Designing a minibinder against an XRE family transcriptional regulator

The target is a DNA-binding XRE family transcriptional regulator from Kaistia, possibly a single domain of it.

Target sequence: MMSFVDVPTTTVVEGDTDPALADRVMAGRLQGVSALQALREARALSTTTLARLSGVAHDEIVAAESGKPIGVVERQALAAALDVPADMIKA

Starting binder sequence: SEEEKKLIEFLKKLIEAAKELLKEYENGASEEEVKKKAEEIKAKIKEEYPEDLKNSKARTVANALFGGDLKALKKAIKAFKAAVKELEAQ

The two are predicted to dock like this:
Amino acid sequence: MMSFVDVPTTTVVEGDTDPALADRVMAGRLQGVSALQALREARALSTTTLARLSGVAHDEIVAAESGKPIGVVERQALAAALDVPADMIKA
Amino acid sequence: SEEEKKLIEFLKKLIEAAKELLKEYENGASEEEVKKKAEEIKAKIKEEYPEDLKNSKARTVANALFGGDLKALKKAIKAFKAAVKELEAQ
């Protein structure tokens, strides 16, 4: 809880969900952009770079951004590479 | 299925090898030494487990753990442990 007399430990951004990422995902959804694409673009990564960092095949990333379901292993790999909570990426 | 059980057991082997690599890094091995060891582990896996690597999920995990960014290794290990738990629950 934030109070006017006492700001706890400054900021709690480490370890917590980044609100700007959630906003980017919501804005992308309104424009028909998948959560994965919105998160990748928020990190300024190409699909090729994300493939290299995550180990997920480039074709699988492209398909996932076009709406194909993402498997458990791929979701965790992509989340780790993007440094986002895995639940922000639909499985 | 029997294929899924084999995949899960192989992923666990990869994760254990990555944990040993992370331990070396955290104990002060240089990045160059750790990257060289990661490439050696990946080559050994390709030699010893070619059939397991026909599965694309196994290749994804191996590439992420042994061909990726060392600074992200600890996070990748946590992610793939979570993935294994999720697969076991299905």
């Amino acid at each position: 809880m934030m109070s006017f007399v006492d700001v706890p430990t400054t900021t709690v951004v480490e370890g917590d969900t980044d609100p700007a990422l959630a906003d980017r995902v919501m804005a992308g959804r309104l424009q028909g952009v998948s959560a994965l694409q919105a998160l990748r673009e928020a990190r300024a990564l190409s699909t090729t770079t994300l493939a290299r960092l995550s180990g997920v095949a480039h074709d699988e990333i492209v398909a996932a951004e076009s709406g194909k379901p993402i498997g458990v292993v791929e979701r965790q790999a992509l989340a780790a590479a993007l440094d986002v909570p895995a639940d922000m990426i639909k499985a | 299925s029997e294929e899924e059980k084999k995949l899960i057991e192989f992923l666990k082997k990869l994760i254990e090898a990555a944990k040993e690599l992370l331990k070396e890094y955290e104990n002060g091995a240089s990045e160059e030494e750790v990257k060289k060891k990661a490439e050696e582990i990946k080559a050994k896996i390709k030699e010893e487990y070619p059939e397991d690597l026909k599965n694309s999920k196994a290749r994804t995990v191996a590439n992420a753990l042994f061909g990726g960014d060392l600074k992200a290794l600890k996070k990748a290990i946590k992610a793939f442990k979570a993935a294994v738990k999720e697969l076991e629950a299905q």

All structures and binding effects described here are predicted by computation, and none has been measured.

The first round makes the replacement E86A in helix 5 of the binder, and the result is a poorer predicted binder than the starting design. The glutamate does double duty: it lies against the target's V72, and its carboxylate forms a salt bridge with the target's R75. Alanine has no charge and only just reaches the valine. Either loss could matter, and this replacement removes both at once. The starting design remains the reference, meaning the best design so far, on which each new round is built.

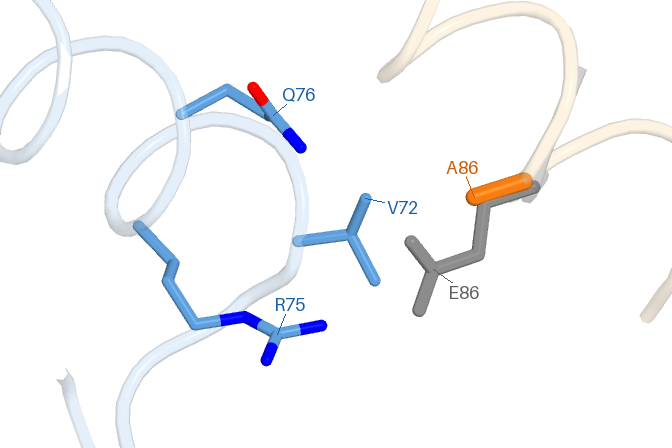
The E86A replacement near V72, R75 and Q76, with the old side chain in gray, the new one in orange and the target's residues in blue. Each close-up shows one of several predicted models, with close polar atoms joined by dashes; the text goes by what most predictions agree on, which may be fewer bonds.

Round 2 tries A29V, which gives a better predicted binder. Position 29 lies in a binder loop, and neither alanine nor valine keeps up any contact with the target. Elsewhere, the binder's S56 gains a hydrogen bond to the target's E60, and the binder's L87 settles against the target's V72. The effect is presumably indirect, perhaps a small adjustment of the binder's fold, but the contacts do not show how it arises. A29V joins the reference.

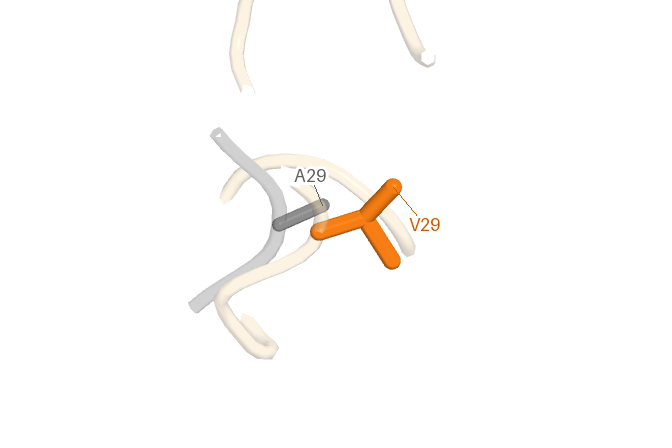
The A29V replacement, with no target residue near enough to be drawn.

In round 3, K57V/A82D makes a far poorer predicted binder. K57, in binder helix 4, rests on the target's V73 and forms a salt bridge with its E74. Valine preserves the contact with V73 but has nothing polar to offer the carboxylate. At binder position 82, in helix 5, aspartate only grazes the target's Q76, as alanine did. Leaving E74 without its partner is a plausible cost, but aspartate is also a weak helix former, and the pair cannot be separated. Both replacements are dropped.

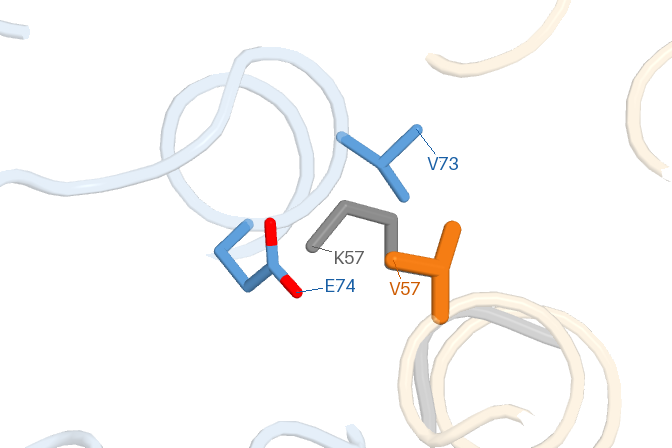
The K57V replacement beside the target's V73 and E74.

Round 4 tests K57H, and predicted binding is about unchanged. Histidine lies against the target's V73 and E74 and hydrogen-bonds to E74 in place of the salt bridge. Nearby, the binder's T60 trades its packing against the target's G55 for contacts with V73 and E74, including a hydrogen bond to the latter, while the bond from binder S56 to target E60 disappears. It seems that hydrogen bonding can stand in for the lysine's charge here. With no net gain, the reference keeps K57.

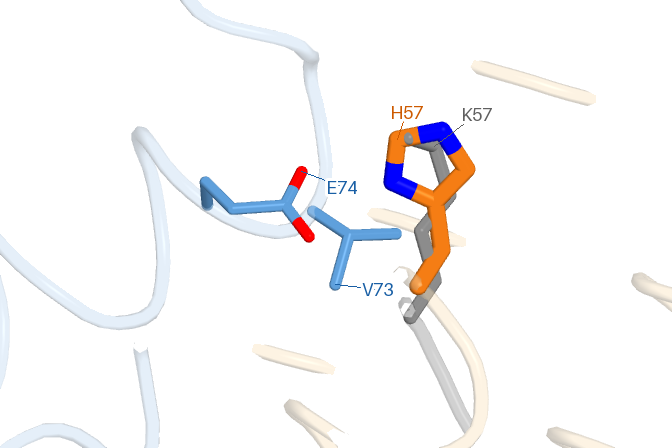
The K57H replacement beside the target's V73 and E74.

Round 5 combines K78Q/E86R and yields a much poorer predicted binder. In the reference, K78 of binder helix 5 only brushes the target's E14, whereas E86 touches V72, pairs with R75 and also hydrogen-bonds to Q76 of the target. The variant cannot be placed reliably on the target, so there are no new contacts to read. Arginine at 86 would put a positive charge next to R75, making repulsion a reasonable guess, although K78Q may contribute. Neither is kept.

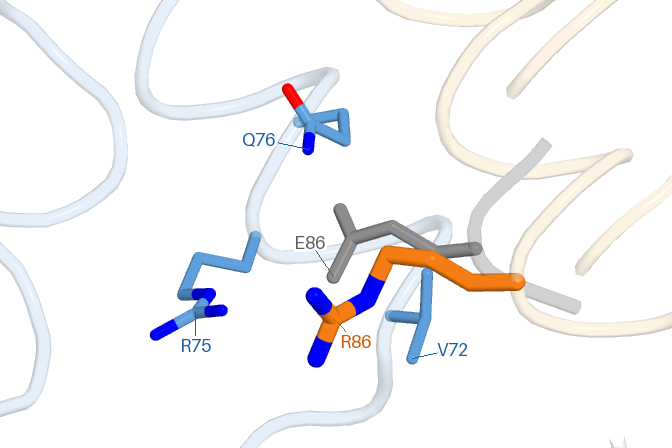
The E86R replacement, shown with the target's V72, R75 and Q76.

With L87F, round 6 produces a far poorer predicted binder. Leucine, near the end of binder helix 5, makes a hydrophobic contact with the target's V72, while phenylalanine finds no lasting contact with the target at all. The binder's T60 picks up the target's V73, but its S56 lets go of the target's E60. A rigid, flat ring probably cannot fit where the branched leucine does, a reminder that hydrophobic side chains are not interchangeable. L87 stays.

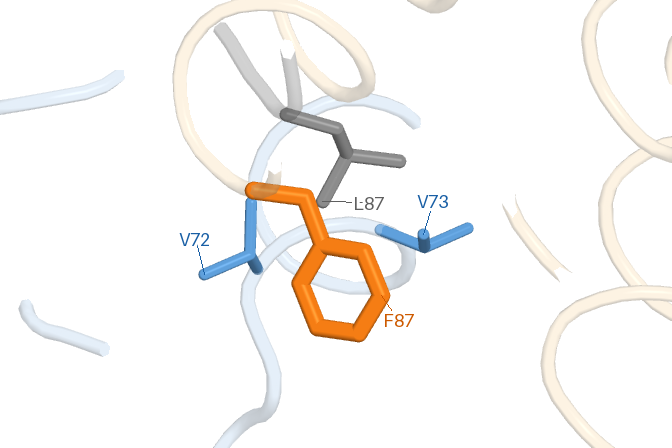
The L87F replacement near the target's V72 and V73.

Round 7 introduces E86I, and the design is neither a better nor a poorer predicted binder to any clear degree. Isoleucine gives up the salt bridge to the target's R75 and the hydrogen bond to its Q76, yet still sits against V72. Compare the alanine of round 1, which scarcely reached that valine and did worse. The inference is that covering V72 matters and that the salt bridge is dispensable, at least with a good hydrophobic contact in its place. The reference is unchanged.

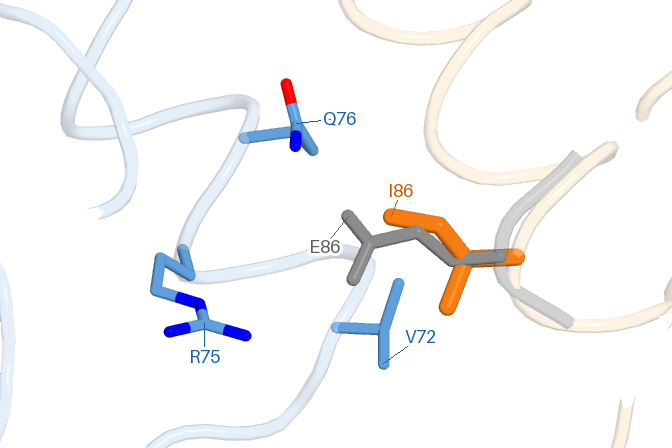
The E86I replacement, shown with the target's V72, R75 and Q76.

E86N, in round 8, leaves the design a far poorer predicted binder. The glutamate's contacts with the target's V72, R75 and Q76 give way to a complex too uncertain to interpret. Asparagine is shorter than glutamate, offers little nonpolar surface and is unfavorable within helices. It may therefore fail to cover V72 while also weakening helix 5, though no contact can confirm this. It is discarded.

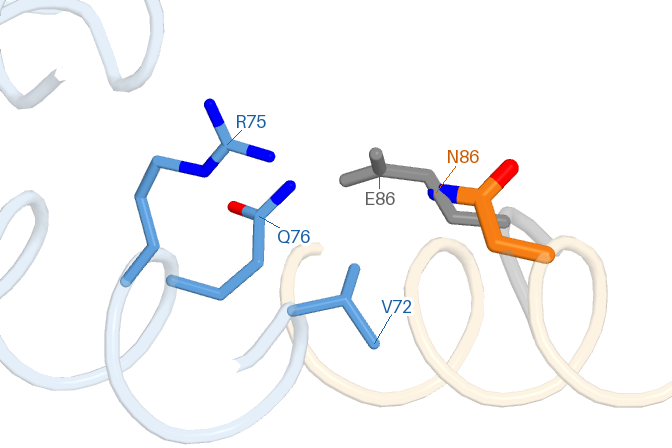
The E86N replacement, shown with the target's V72, R75 and Q76.

Round 9 makes the replacement E86Q, with essentially no change in predicted binding. Glutamine has the length of glutamate without its charge. It keeps the contact with the target's V72 and loses the polar links to R75 and Q76, just as isoleucine did. Since it differs from asparagine by a single methylene group, the comparison suggests that reach, and perhaps helix preference, count for more here than a negative charge. E86 remains in the reference.

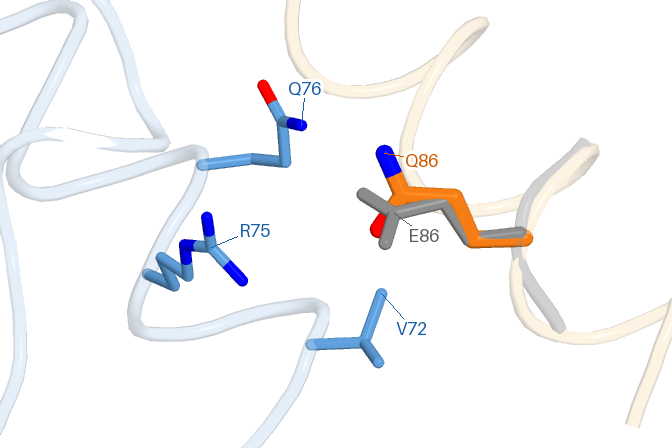
The E86Q replacement, shown with the target's V72, R75 and Q76.

A much poorer predicted binder comes from A83I in round 10. The alanine, in binder helix 5, nestles against the target's V73 and Q76. Isoleucine touches the same residues, but the binder shifts on the target. Its T60 moves off the target's G55 and onto V73, its K75 leaves the target's A80, and its S56 loses the hydrogen bond to E60. The likely explanation is that the helices approach too closely here for a bulky, branched side chain, so making room disturbs distant contacts. The alanine is retained.

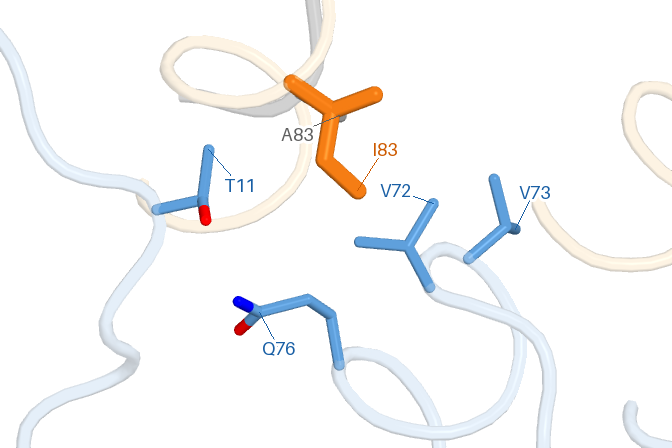
The A83I replacement among the target's T11, V72, V73 and Q76, with the old binder laid onto the new pose.

Round 11 tries T60G, and the outcome is a far poorer predicted binder. From binder helix 4, the threonine leans on G55 and V56 in a target loop. Glycine, which has no side chain, keeps only a faint touch on G55. The binder's K57 also comes away from the target's V73, and its K75 from A80. Removing the threonine probably leaves a gap at the interface, and glycine's flexibility may loosen the helix as well. T60 is kept.

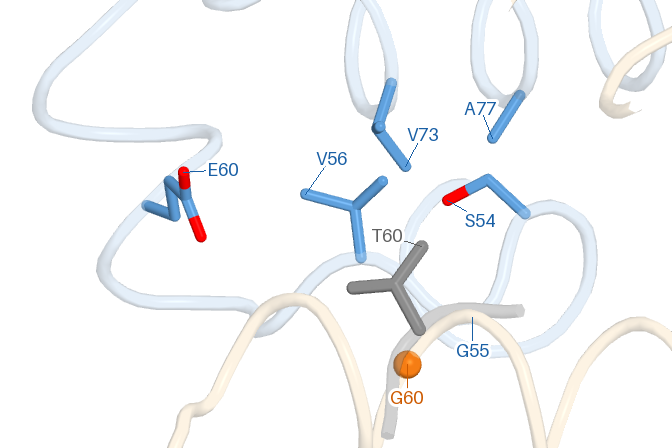
The T60G replacement, with the target's S54, G55, V56, E60, V73 and A77 around it.

In round 12 the replacement is A64T, which also turns out a much poorer predicted binder. Alanine in binder helix 4 makes only glancing contact with the target's S54 and G55, whereas threonine forms a hydrogen bond to the backbone of S54. That looks like a gain, so the contacts do not explain the result. A branched side chain may be awkward in this stretch of helix, or the bond may not repay the cost of taking a hydroxyl out of water. The reference keeps A64.

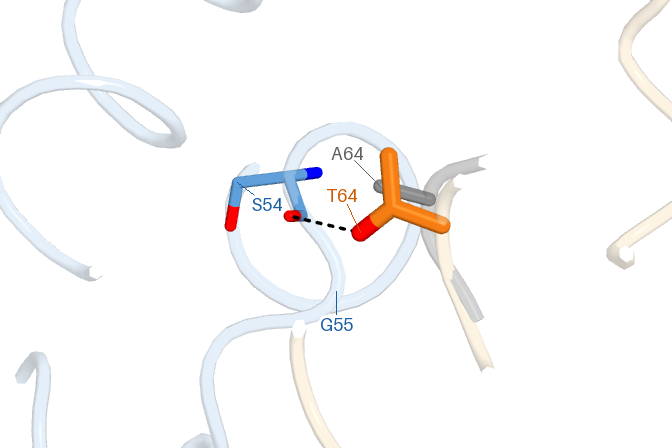
The A64T replacement next to the target's S54 and G55.

Round 13 pairs K57R/L87A, giving a far poorer predicted binder. In the reference, the binder's K57 engages the target's V73 and E74, and its L87 covers V72. The variant has no dependable modelled position on the target. Arginine preserves the positive charge but has a larger head group, while alanine removes most of the leucine's hydrophobic surface. Round 6 makes the loss of leucine a natural suspect, but arginine is not tested alone and cannot be cleared. Neither replacement goes forward.

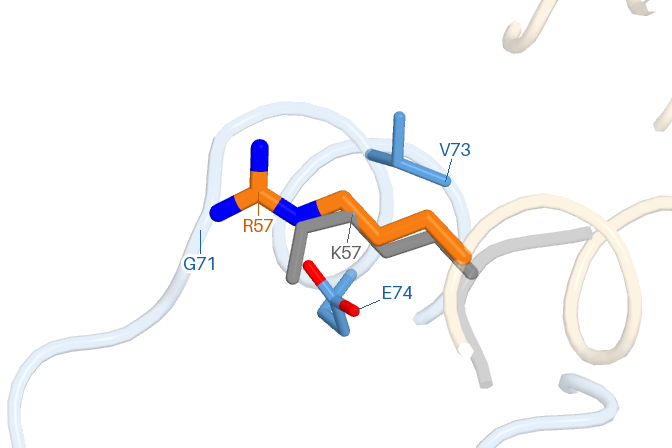
The K57R replacement near the target's G71, V73 and E74.

Round 14 makes the replacement A72L, and this design is a better predicted binder. Alanine at this position of binder helix 5 has no persistent contact with the target, but leucine is long enough to meet the target's L53. The binder loses the hydrogen bond from S56 to the target's E60 and the packing of K75 against the target's A80. The new leucine-to-leucine contact, which can shield nonpolar surface from water, apparently outweighs those losses. The reference now carries A29V/A72L.

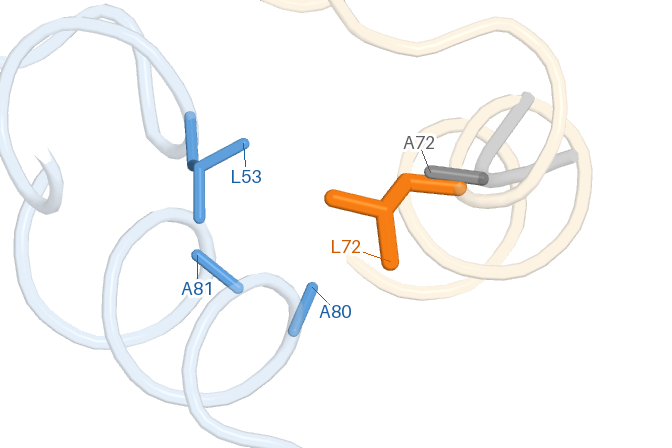
The A72L replacement, shown with the target's L53, A80 and A81.

K57S/A76F, in round 15, gives a better predicted binder again. Serine at binder position 57 still touches the target's V73 and hydrogen-bonds to E74, much as histidine did. In binder helix 5, A76 merely skimmed the target's A80, whereas phenylalanine spreads over S54, A77 and A80. These small target side chains plausibly leave room for a ring. The binder's S56 regains its bond to the target's E60, and its K75 hydrogen-bonds to the backbone of A80, although L72 no longer lies against L53. The ring is an appealing explanation, but the gain belongs to the pair, and both enter the reference.

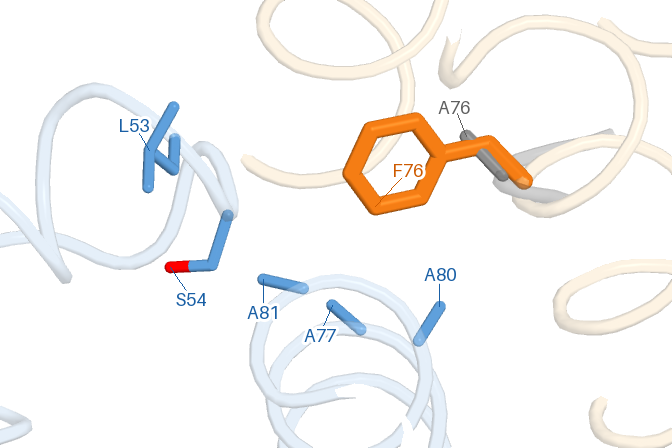
The A76F replacement among the target's L53, S54, A77, A80 and A81.

Round 16 tests T60I/F76A, and the design becomes a far poorer predicted binder. The binder's T60 now rests on the target's G55, V56 and V73; isoleucine keeps V56 and V73 and reaches E74 but leaves G55. Returning binder position 76 to alanine removes the contacts with the target's S54, A77 and A80. The binder shifts, and its S56 again loses the target's E60. The result fits a useful role for the ring, but the larger, wholly nonpolar residue at 60 could also be responsible. Both are rejected.

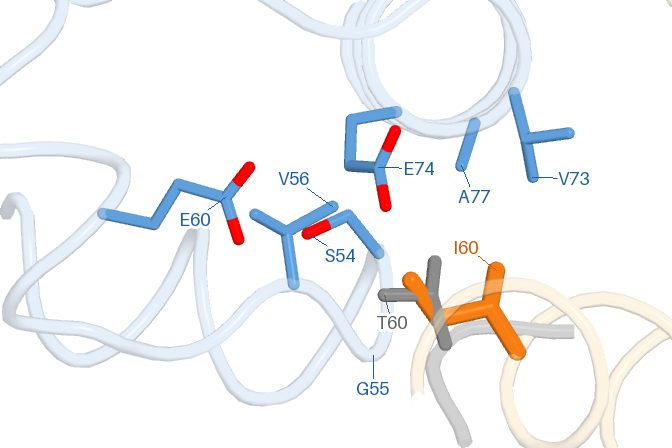
The T60I replacement, with the target's S54, G55, V56, E60, V73, E74 and A77 around it.

Round 17 makes the replacement Q90S, and predicted binding stays about level. The glutamine, the binder's last residue, lies beyond helix 5 and only brushes the target's V72. Serine makes no regular contact. So marginal a touch from a chain end probably contributes little, and the reference keeps Q90.

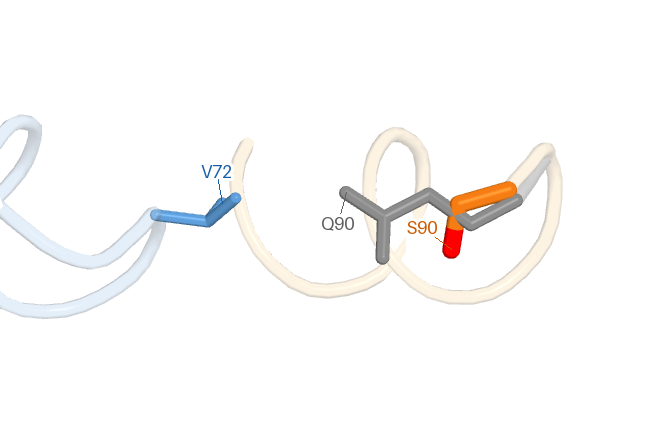
The Q90S replacement near the target's V72.

The best design overall is the one from round 15, carrying A29V/K57S/A72L/A76F. It is a far better predicted binder than the starting design, and its interface is modelled with confidence.

Final binder sequence: SEEEKKLIEFLKKLIEAAKELLKEYENGVSEEEVKKKAEEIKAKIKEEYPEDLKNSSARTVANALFGGDLKLLKKFIKAFKAAVKELEAQ

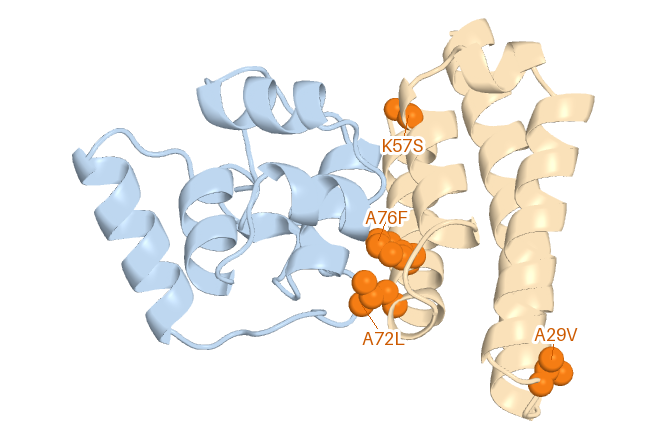
The whole final complex, with the target in pale blue, the binder in pale orange and the side chains that differ from the start as orange spheres.

The predictions favor a binder that lays helix 5 along the target surface from V72 to D83. On that helix, binder F76 covers the target's S54, A77 and A80, F80 meets V73 and A77, and A79 lies against Q76, while K75 bonds to the backbone of A80 and pairs with D83. Position 83 does best small, with alanine favored over isoleucine. The target's V72 appears to want cover from leucine at binder position 87 and from a side chain with enough reach at 86, where glutamate, glutamine and isoleucine all serve. Leucine at binder position 72 and valine at 29 are also favored, though neither holds a steady target contact in the final model.

On helix 4, the predictions favor threonine at binder position 60, against the target's G55, V56 and V73, and alanine at 64. Position 57 seems to need a polar partner for the target's E74, such as lysine, histidine or, alongside F76, serine. The binder's N63 rests on G55, and its S56 hydrogen-bonds to E60, although that bond comes and goes without consistently tracking the outcome.

The predictions disfavor glycine at binder position 60, threonine at 64, added bulk at 83, alanine or asparagine at 86, and phenylalanine at 87. Valine or arginine at 57, isoleucine at 60, glutamine at 78, aspartate at 82, arginine at 86, alanine at 87 and a return to alanine at 76 call for caution, since each fared badly but only as part of a pair. On the whole, side chains that fit the available space are favored more consistently than any particular salt bridge or added hydrogen bond.